The target is a lipoprotein from Spirosoma, or possibly one domain of it.

Target sequence: MTLSSFLKGCTVGAASLLLSCKDLTLTDQSYQRVHVANFSVPIRSLMPGRETYPGSMTLRVSGTVDRPVVLSIYQLSGQTRYPVLTDSLPAGTHTNRSLRQDFYSRDEVELQVSGSPATTGSLDIEWYRQ

Starting binder, a 78-residue minibinder: GFRVDQRREGDATMLRVRWRDRRGRQRSYQFPVREDMRDRRDLRDSDLSGMSEDELFDALSPYVLDPEMLRAFLRRHV

Predicted structure:
């Protein structure tokens, strides 16, 4: 039995199959997640270099923090970290808050999440370049 | 307008470009500068308005770490 035949048989309830095909092809070169629950030291998340140049970087943030948090994107080349984007997330509760900016690097990039060491709470961050 | 300047940010040197988009809003972006060009000051606060995409590429590509990244930007905004 081929996958094609099975998909034809499931057309009436095919929404879950479409979501599965769409989301499972994303690569670590374009999409990452990070969970931050400790602000004693900056948290770093890496996204490998990719072949094609993007036009944007999006961070989607959910969670609660009692103090502001800084989100920084660095382009990594050789021994140098080039600060390409910086943004600030205010204190409070965020539900899929979207922070989108122009971004043109295909190189390896690092998201740094930093705040006052006394900061309490947690954040889940999806970040991706398109 | 199209203006450029070099900025030092920690150990990194960045080429900041500022331009006005088609909707009239001021836009800004920074490009990594090559390590061997970080002490050059030839492009401090320069107005490059009126240059074509190719002219801007020729003027700026010697300074930037990734000339193809610069070309992609220029193709989109110029």
């Amino acid at each position: 039995m081929t996958l094609s035949s099975f998909l034809k048989g499931c057309t009436v309830g095919a929404a879950s199959l479409l979501l599965s095909c769409k989301d499972l092809t994303l690569t670590d070169q374009s999409y990452q997640r990070v969970h931050v629950a400790n602000f004693s030291v900056p948290i770093r998340s890496l996204m490998p270099g990719r072949e094609t140049y993007p036009g944007s970087m999006t961070l989607r943030v959910s969670g609660t923090v009692d103090r502001p948090v800084v989100l920084s994107i660095y382009q990594l080349s050789g021994q140098t970290r080039y600060p390409v984007l910086t943004d600030s997330l205010p204190a409070g509760t965020h539900t899929n808050r979207s922070l989108r900016q122009d971004f043109y690097s295909r190189d390896e990039v690092e998201l740094q999440v930093s705040g006052s060491p006394a900061t309490t709470g947690s954040l889940d961050i999806e970040w991706y370049r398109q | 307008g199209f203006r450029v300047d070099q900025r030092r940010e920690g150990d990194a040197t960045m080429l900041r470009v500022r331009w006005r988009d088609r909707r009239g809003r001021q836009r800004s972006y920074q490009f990594p500068v090559r390590e061997d060009m970080r002490d050059r000051r030839d492009l401090r606060d320069s107005d490059l308005s009126g240059m074509s995409e190719d002219e801007l590429f020729d003027a700026l590509s010697p300074y930037v770490l990734d000339p193809e990244m610069l070309r992609a930007f220029l193709r989109r905004h110029v």

The site combines strand residues of the target, including Tyr82, Pro83, Val84 and Asp102, with loops carrying Tyr53 and Phe103 through Asp107. All structures and outcomes here are computed, not measured. Each variant mutates the baseline, the best binder so far.

Problem. Is the variant with aspartate 11 to alanine, glutamate 68 to aspartate, methionine 69 to lysine and phenylalanine 73 to leucine predicted to be the better binder?

Solution. No, it is predicted to be far worse, with no reliable placement on the target. Loop residue 11 only grazed the target, but the other three, in helix 2, covered its Tyr53 and Tyr104. Disturbing that cover may be the cause, though no mutation is isolated.

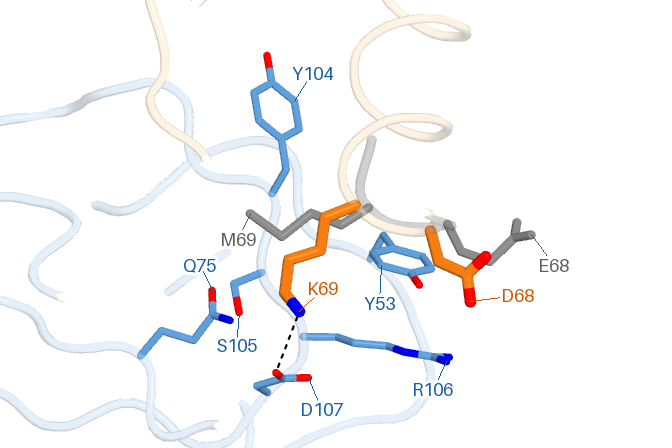
Methionine 69 to lysine and glutamate 68 to aspartate near target Tyr53 and Tyr104, with old side chains gray, new ones orange and target residues blue. In every panel, a dashed line is a polar contact in that particular model; some don't hold up in repeat predictions, and the text doesn't count them.

Problem. Does combining methionine 14 to tyrosine, leucine 65 to asparagine, phenylalanine 73 to isoleucine and histidine 77 to leucine weaken or strengthen binding?

Solution. It greatly weakens predicted binding, and no dependable complex emerges. Positions 14 (strand 2) and 65 (a loop) lay against target Tyr82, while 73 and 77 (helix 2) held target Tyr104. Leucine cannot reproduce the histidine's hydrogen bond, but any of the four could be responsible.

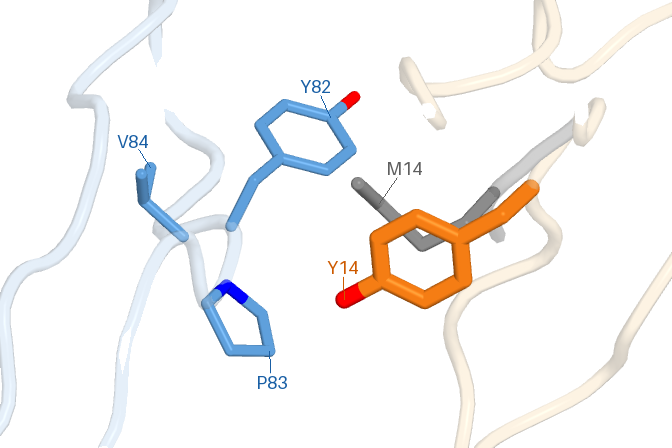
Methionine 14 to tyrosine beside target Tyr82, Pro83 and Val84.

Problem. Would you keep or drop the arginine 27 to glutamate variant?

Solution. Either way; predicted binding hardly shifts, so the baseline stays. This strand 3 position loses its salt bridge to target Asp102, but binder Arg76 forms one instead, which may compensate.

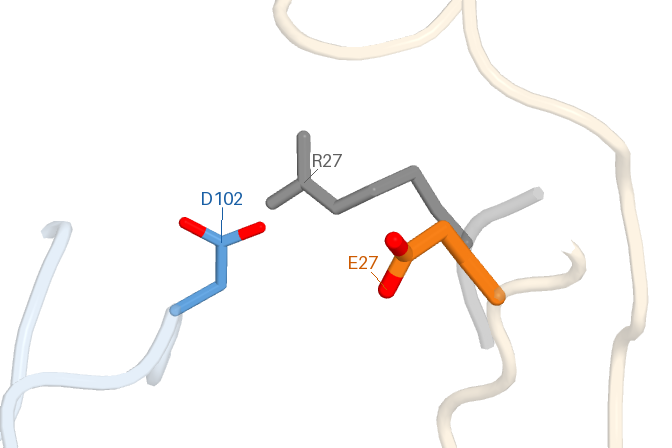
Arginine 27 to glutamate near target Asp102.

Problem. Does alanine 12 to glutamate weaken or strengthen the association with the target?

Solution. It does neither in the prediction, and is not retained. The longer side chain on strand 2 adds target Thr80 to its Tyr82 contact, while binder Tyr29 loses its hydrogen bond to the target backbone. Gains and losses seem to cancel.

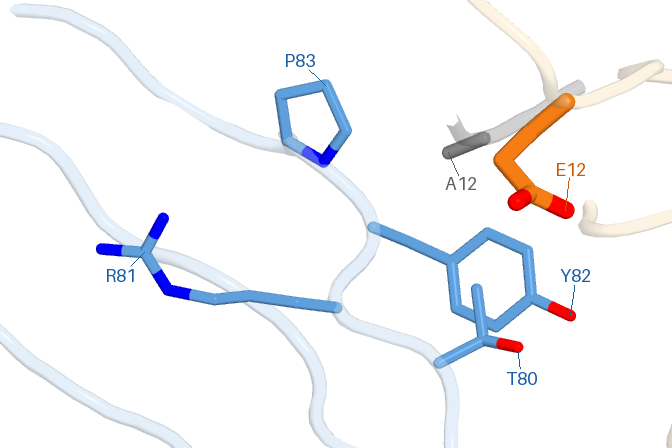
Alanine 12 to glutamate beside target Thr80 and Tyr82.

Problem. Is the variant with glutamate 9 to threonine, arginine 27 to lysine, aspartate 66 to alanine and phenylalanine 73 to leucine predicted to bind more strongly?

Solution. No, it appears to bind far more weakly, with no trustworthy arrangement. Strand residues 9 and 27 touched target Pro83 and Asp102. Alanine at loop position 66 relieves a like-charge pairing with target Asp107 but cannot hydrogen bond to target Tyr53. Phe73 is again replaced, a possible but unproven cause.

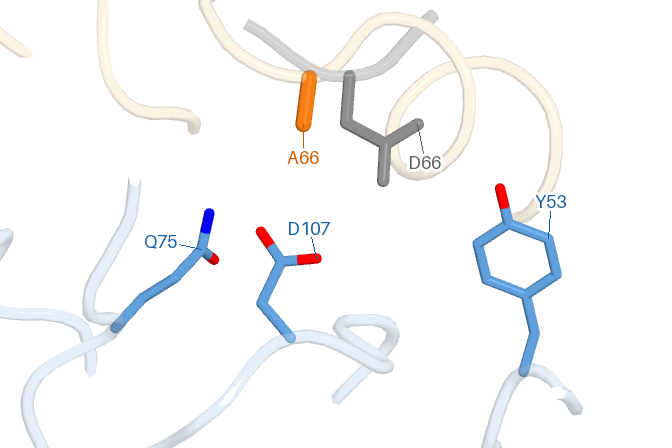
Aspartate 66 to alanine near target Tyr53 and Asp107.

Problem. Is the variant with glutamate 9 to tyrosine, arginine 27 to tyrosine, proline 32 to serine and leucine 65 to lysine predicted to be the better binder?

Solution. No, it is predicted to be much worse and cannot be placed with confidence. Besides altering the contacts with target Pro83 and Asp102, it puts polar groups at 32 (strand 3) and 65, where nonpolar ones met target Tyr82. Their individual effects remain unknown.

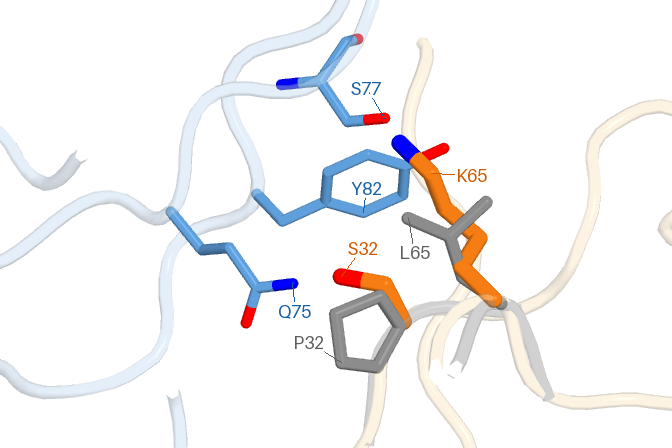
Proline 32 to serine and leucine 65 to lysine near target Tyr82, with the variant superimposed on the baseline's pose.

Problem. Does proline 32 to leucine weaken or strengthen binding?

Solution. It sharply weakens predicted binding. Leucine still meets target Tyr82 and adds Thr80, but binder residues 9 and 14 lose target Pro83, and residue 12 loses Tyr82. Proline's compact, rigid ring may be what seats the neighboring strands.

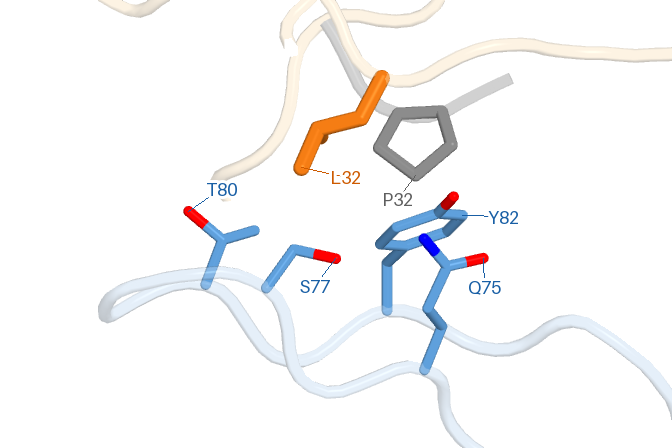
Proline 32 to leucine beside target Thr80 and Tyr82.

Problem. Would you keep or drop the proline 32 to valine variant?

Solution. Drop it; predicted binding suffers badly. Valine preserves the contact with target Tyr82, yet both Pro83 contacts vanish again and binder Leu65 leaves Tyr82. Even a similarly sized nonpolar residue falls short, suggesting that proline's shape and backbone restraint matter.

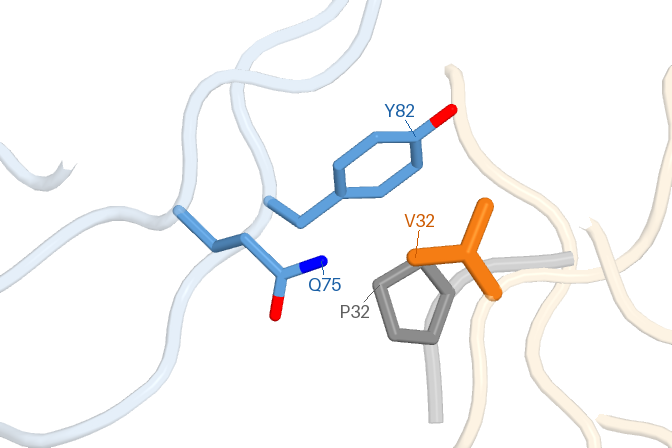
Proline 32 to valine near target Gln75 and Tyr82.

Problem. Does the variant with glutamate 9 to lysine, alanine 12 to histidine, tyrosine 29 to lysine and methionine 69 to leucine weaken or strengthen the association?

Solution. It weakens the predicted association severely, leaving no credible docking. Positions 9 and 12 met target Pro83 and Tyr82, and 69 lay by target Tyr53 and Tyr104. Tyr29, on strand 3, spanned target Val84, Asp102, Phe103 and Tyr104, making its loss the leading suspect.

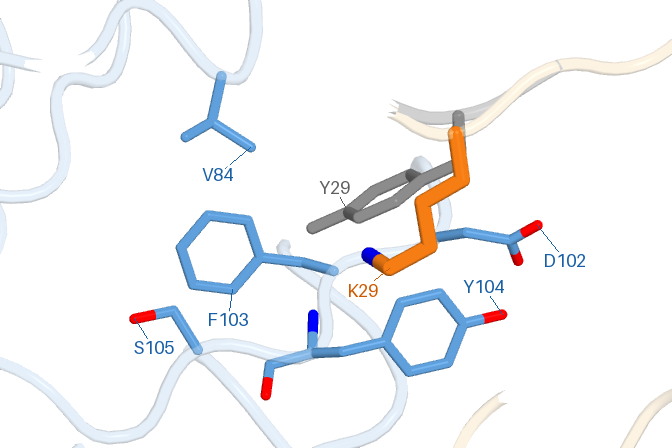
Tyrosine 29 to lysine near target Val84, Phe103 and Tyr104, with the variant superimposed on the baseline's pose.

Problem. Is the variant with glutamate 9 to aspartate, proline 32 to methionine, serine 52 to threonine and methionine 69 to phenylalanine predicted to bind more strongly?

Solution. No, it appears far weaker, and its placement is uncertain. Loop residue 52 had no stable contact. Losing Pro32 could suffice, given the single mutations there, though shortening residue 9 or putting a ring at 69 may contribute.

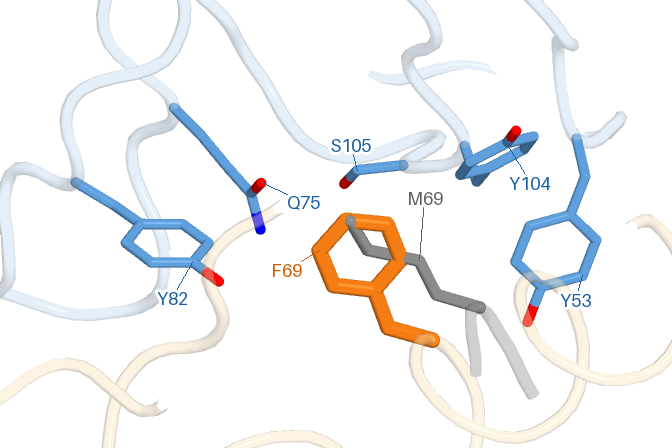
Methionine 69 to phenylalanine near target Tyr53, Tyr104 and Ser105.

Problem. Is the variant with tryptophan 19 to tyrosine, valine 33 to tyrosine, glutamate 53 to arginine and leucine 65 to glycine predicted to be the better binder?

Solution. No, it is predicted to be worse. Tyr19 on strand 2 gains a hydrogen bond to target Asp102, loop residue 33 still only brushes target Tyr82, and binder position 53 in helix 1 makes no contact. Glycine at 65 gives up the Tyr82 contact and may loosen its loop, perhaps outweighing the new bond.

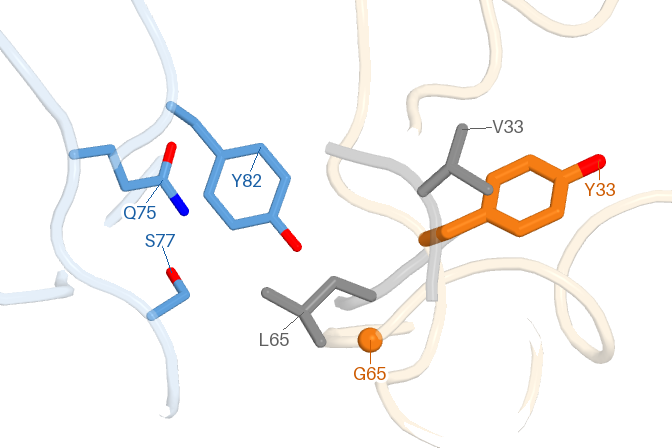
Leucine 65 to glycine and valine 33 to tyrosine near target Ser77 and Tyr82.

Problem. Does combining methionine 14 to glutamine, leucine 48 to phenylalanine, leucine 65 to arginine and methionine 69 to glutamine weaken or strengthen binding?

Solution. It strengthens predicted binding, and this variant becomes the baseline. Gln14 stays against target Tyr82 and hydrogen bonds to the backbone of Pro83. Arg65 trades target Tyr82 for Ser77, Gln69 keeps methionine's contacts, and loop residue 48 makes none. Glutamine resembles methionine in reach while adding an amide, which plausibly helps, but the credit belongs to the set.

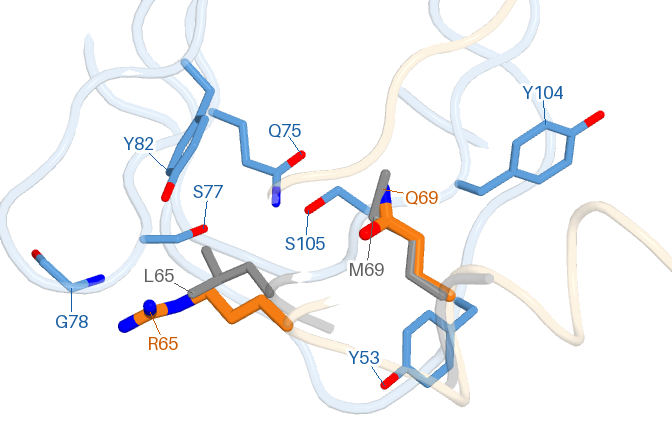
Methionine 69 to glutamine and leucine 65 to arginine near target Tyr53, Ser77, Tyr82 and Tyr104.

Problem. Would you keep or drop the glutamine 69 to leucine variant?

Solution. Either way; predicted binding holds steady, and glutamine stays. Leucine touches the same target residues, Tyr53, Tyr104 and Ser105, so the amide seems dispensable here. Elsewhere, binder Val33 and Glu35 gain hydrogen bonds while Asp66 and Glu68 lose some contact with target Tyr53.

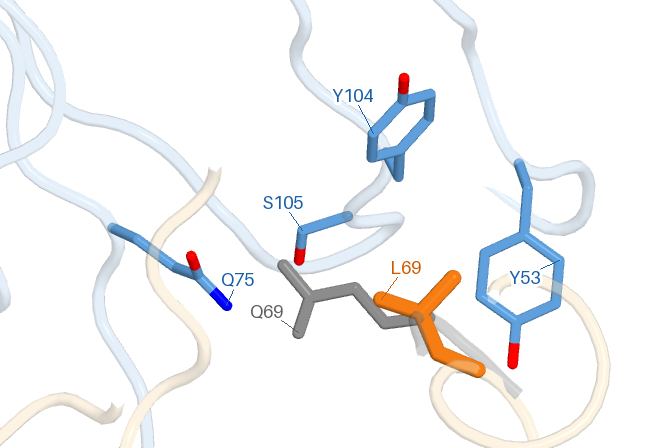
Glutamine 69 to leucine near target Tyr53, Tyr104 and Ser105.

Problem. Does tyrosine 29 to lysine, on its own, weaken or strengthen the association?

Solution. It drastically weakens the predicted association, and no convincing complex remains. Tyrosine lay against target Asp102, Phe103 and Tyr104 and hydrogen bonded to the Tyr104 backbone. Lysine could in principle pair with Asp102, but apparently cannot replace the broad aromatic surface.

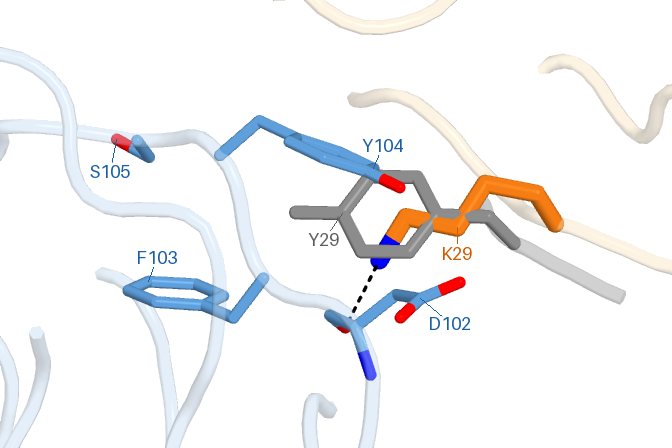
Tyrosine 29 to lysine near target Asp102, Phe103 and Tyr104.

Problem. Is the variant with glutamine 14 to isoleucine, proline 32 to arginine, arginine 40 to valine and glutamine 69 to glutamate predicted to bind more strongly?

Solution. No, it appears much weaker. Ile14 loses the target altogether, and Arg32 keeps target Tyr82 but not Gln75. Glu69 retains its contacts, and loop residue 40 has none. Binder Arg65 switches to a salt bridge with target Asp107, seemingly too little to offset the changes at 14 and 32.

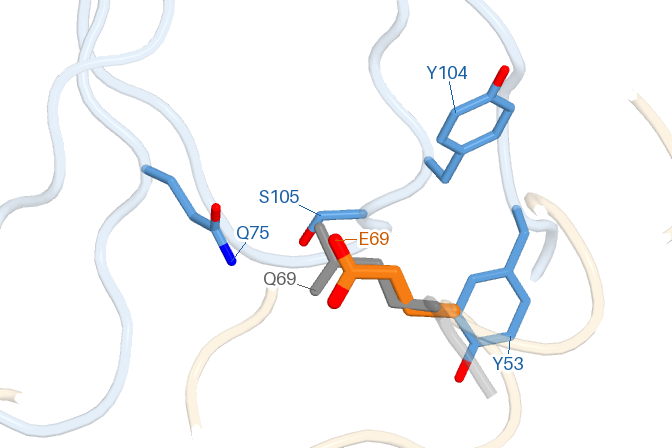
Glutamine 69 to glutamate near target Tyr53, Tyr104 and Ser105.

Problem. Is the glutamine 30 to proline variant predicted to be the better binder?

Solution. Yes, it is predicted to be better and becomes the baseline. On strand 3, glutamine only skimmed target Pro83, whereas proline rests on Val84. Binder Tyr29 regains target Val84, Trp19 settles against target Asp102, and Gln69 hydrogen bonds to the target's Tyr104 backbone while leaving Ser105. The nonpolar ring probably suits valine and may steady Tyr29 next door.

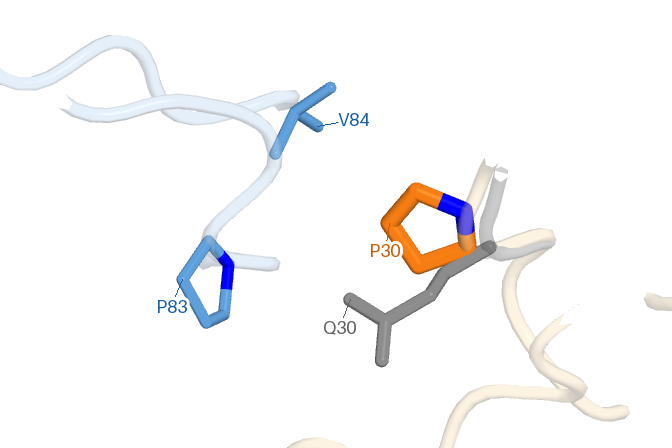
Glutamine 30 to proline beside target Pro83 and Val84.

Problem. Does tyrosine 29 to phenylalanine weaken or strengthen binding?

Solution. It weakens predicted binding. The ring still meets target Val84, Phe103 and Tyr104, but the Asp102 contact and the hydrogen bond to the Tyr104 backbone disappear. New hydrogen bonds to target Gln75 and Ser77 do not compensate, so the hydroxyl seems to matter as well as the ring.

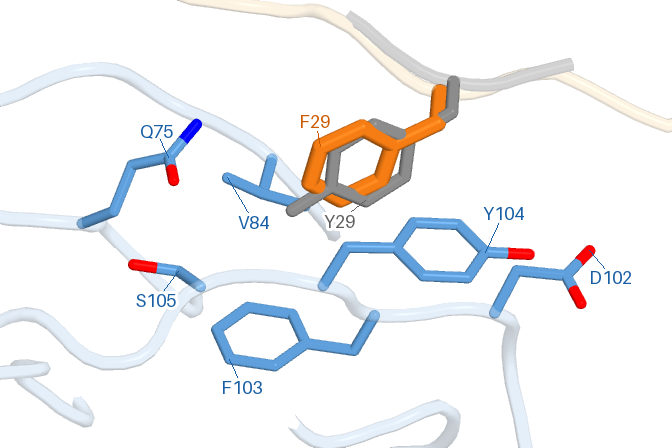
Tyrosine 29 to phenylalanine near target Val84, Asp102, Phe103 and Tyr104.

Problem. Would you keep or drop the glutamate 9 to isoleucine variant?

Solution. Either way; predicted binding is about the same, and glutamate remains. Isoleucine on strand 1 turns a glancing touch on target Pro83 into a proper nonpolar contact, which apparently adds little.

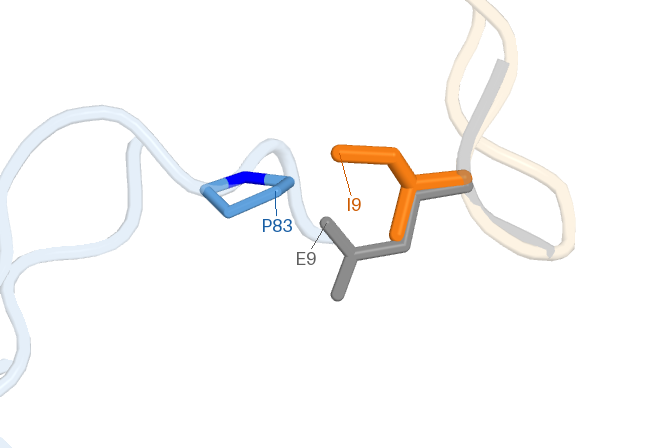
Glutamate 9 to isoleucine beside target Pro83.

Problem. Does glutamine 14 to phenylalanine weaken or strengthen the association?

Solution. It greatly weakens the predicted association, so glutamine stays. Both the contact with target Tyr82 and the hydrogen bond to the Pro83 backbone are lost. Since methionine also fits here, the trouble is probably the ring's rigid bulk as well as the missing amide.

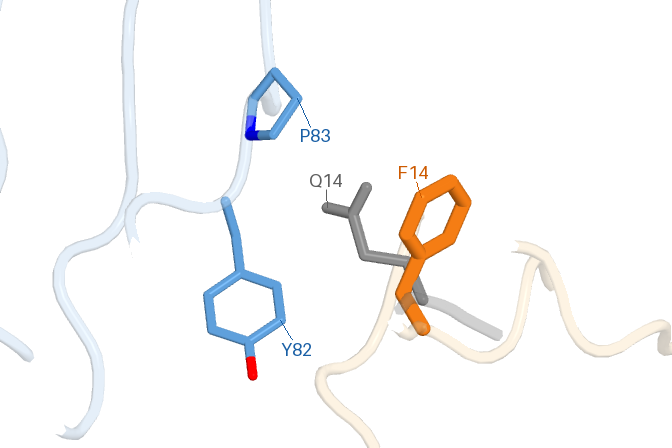
Glutamine 14 to phenylalanine near target Tyr82 and Pro83.

The best design carries methionine 14 to glutamine, glutamine 30 to proline, leucine 48 to phenylalanine, leucine 65 to arginine and methionine 69 to glutamine. It is predicted to bind far better than the starting binder, with a confidently modelled interface.

Final sequence: GFRVDQRREGDATQLRVRWRDRRGRQRSYPFPVREDMRDRRDLRDSDFSGMSEDELFDALSPYVRDPEQLRAFLRRHV

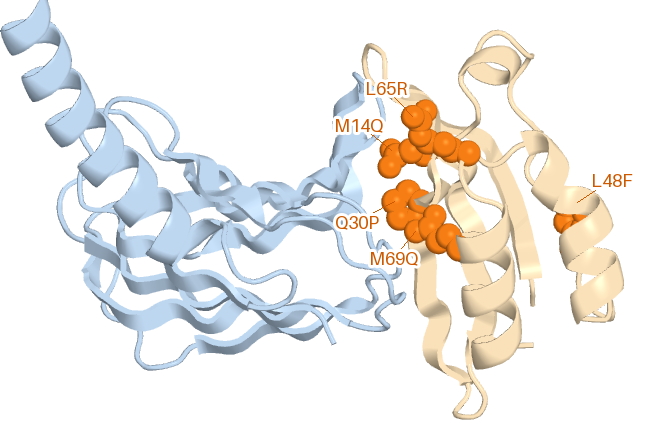
The final complex, with the target pale blue, the binder pale orange and side chains that differ from the start as orange spheres.

The predictions favor a binder that holds two neighboring patches. Around target Tyr104, they favor tyrosine at binder position 29, with both ring and hydroxyl, supported by Phe73, Arg76 and His77. Binder Asp66 and Glu68 meet target Tyr53, while glutamine or leucine at 69 spans both tyrosines. Along target Tyr82 to Val84, they favor prolines at 30 and 32 and a slender, flexible side chain at 14, with glutamine able to bond to the target backbone. Arginine at 65 reaches target Ser77, though it is never tested alone.

Binder positions 9, 12 and 27 tolerate the single mutations tried, without predicted gain. The changes to avoid are replacing Tyr29 or Pro32 and putting an aromatic ring at 14. Replacing Phe73 or putting a branched residue at 14 also looks risky, although that evidence comes only from combined mutations.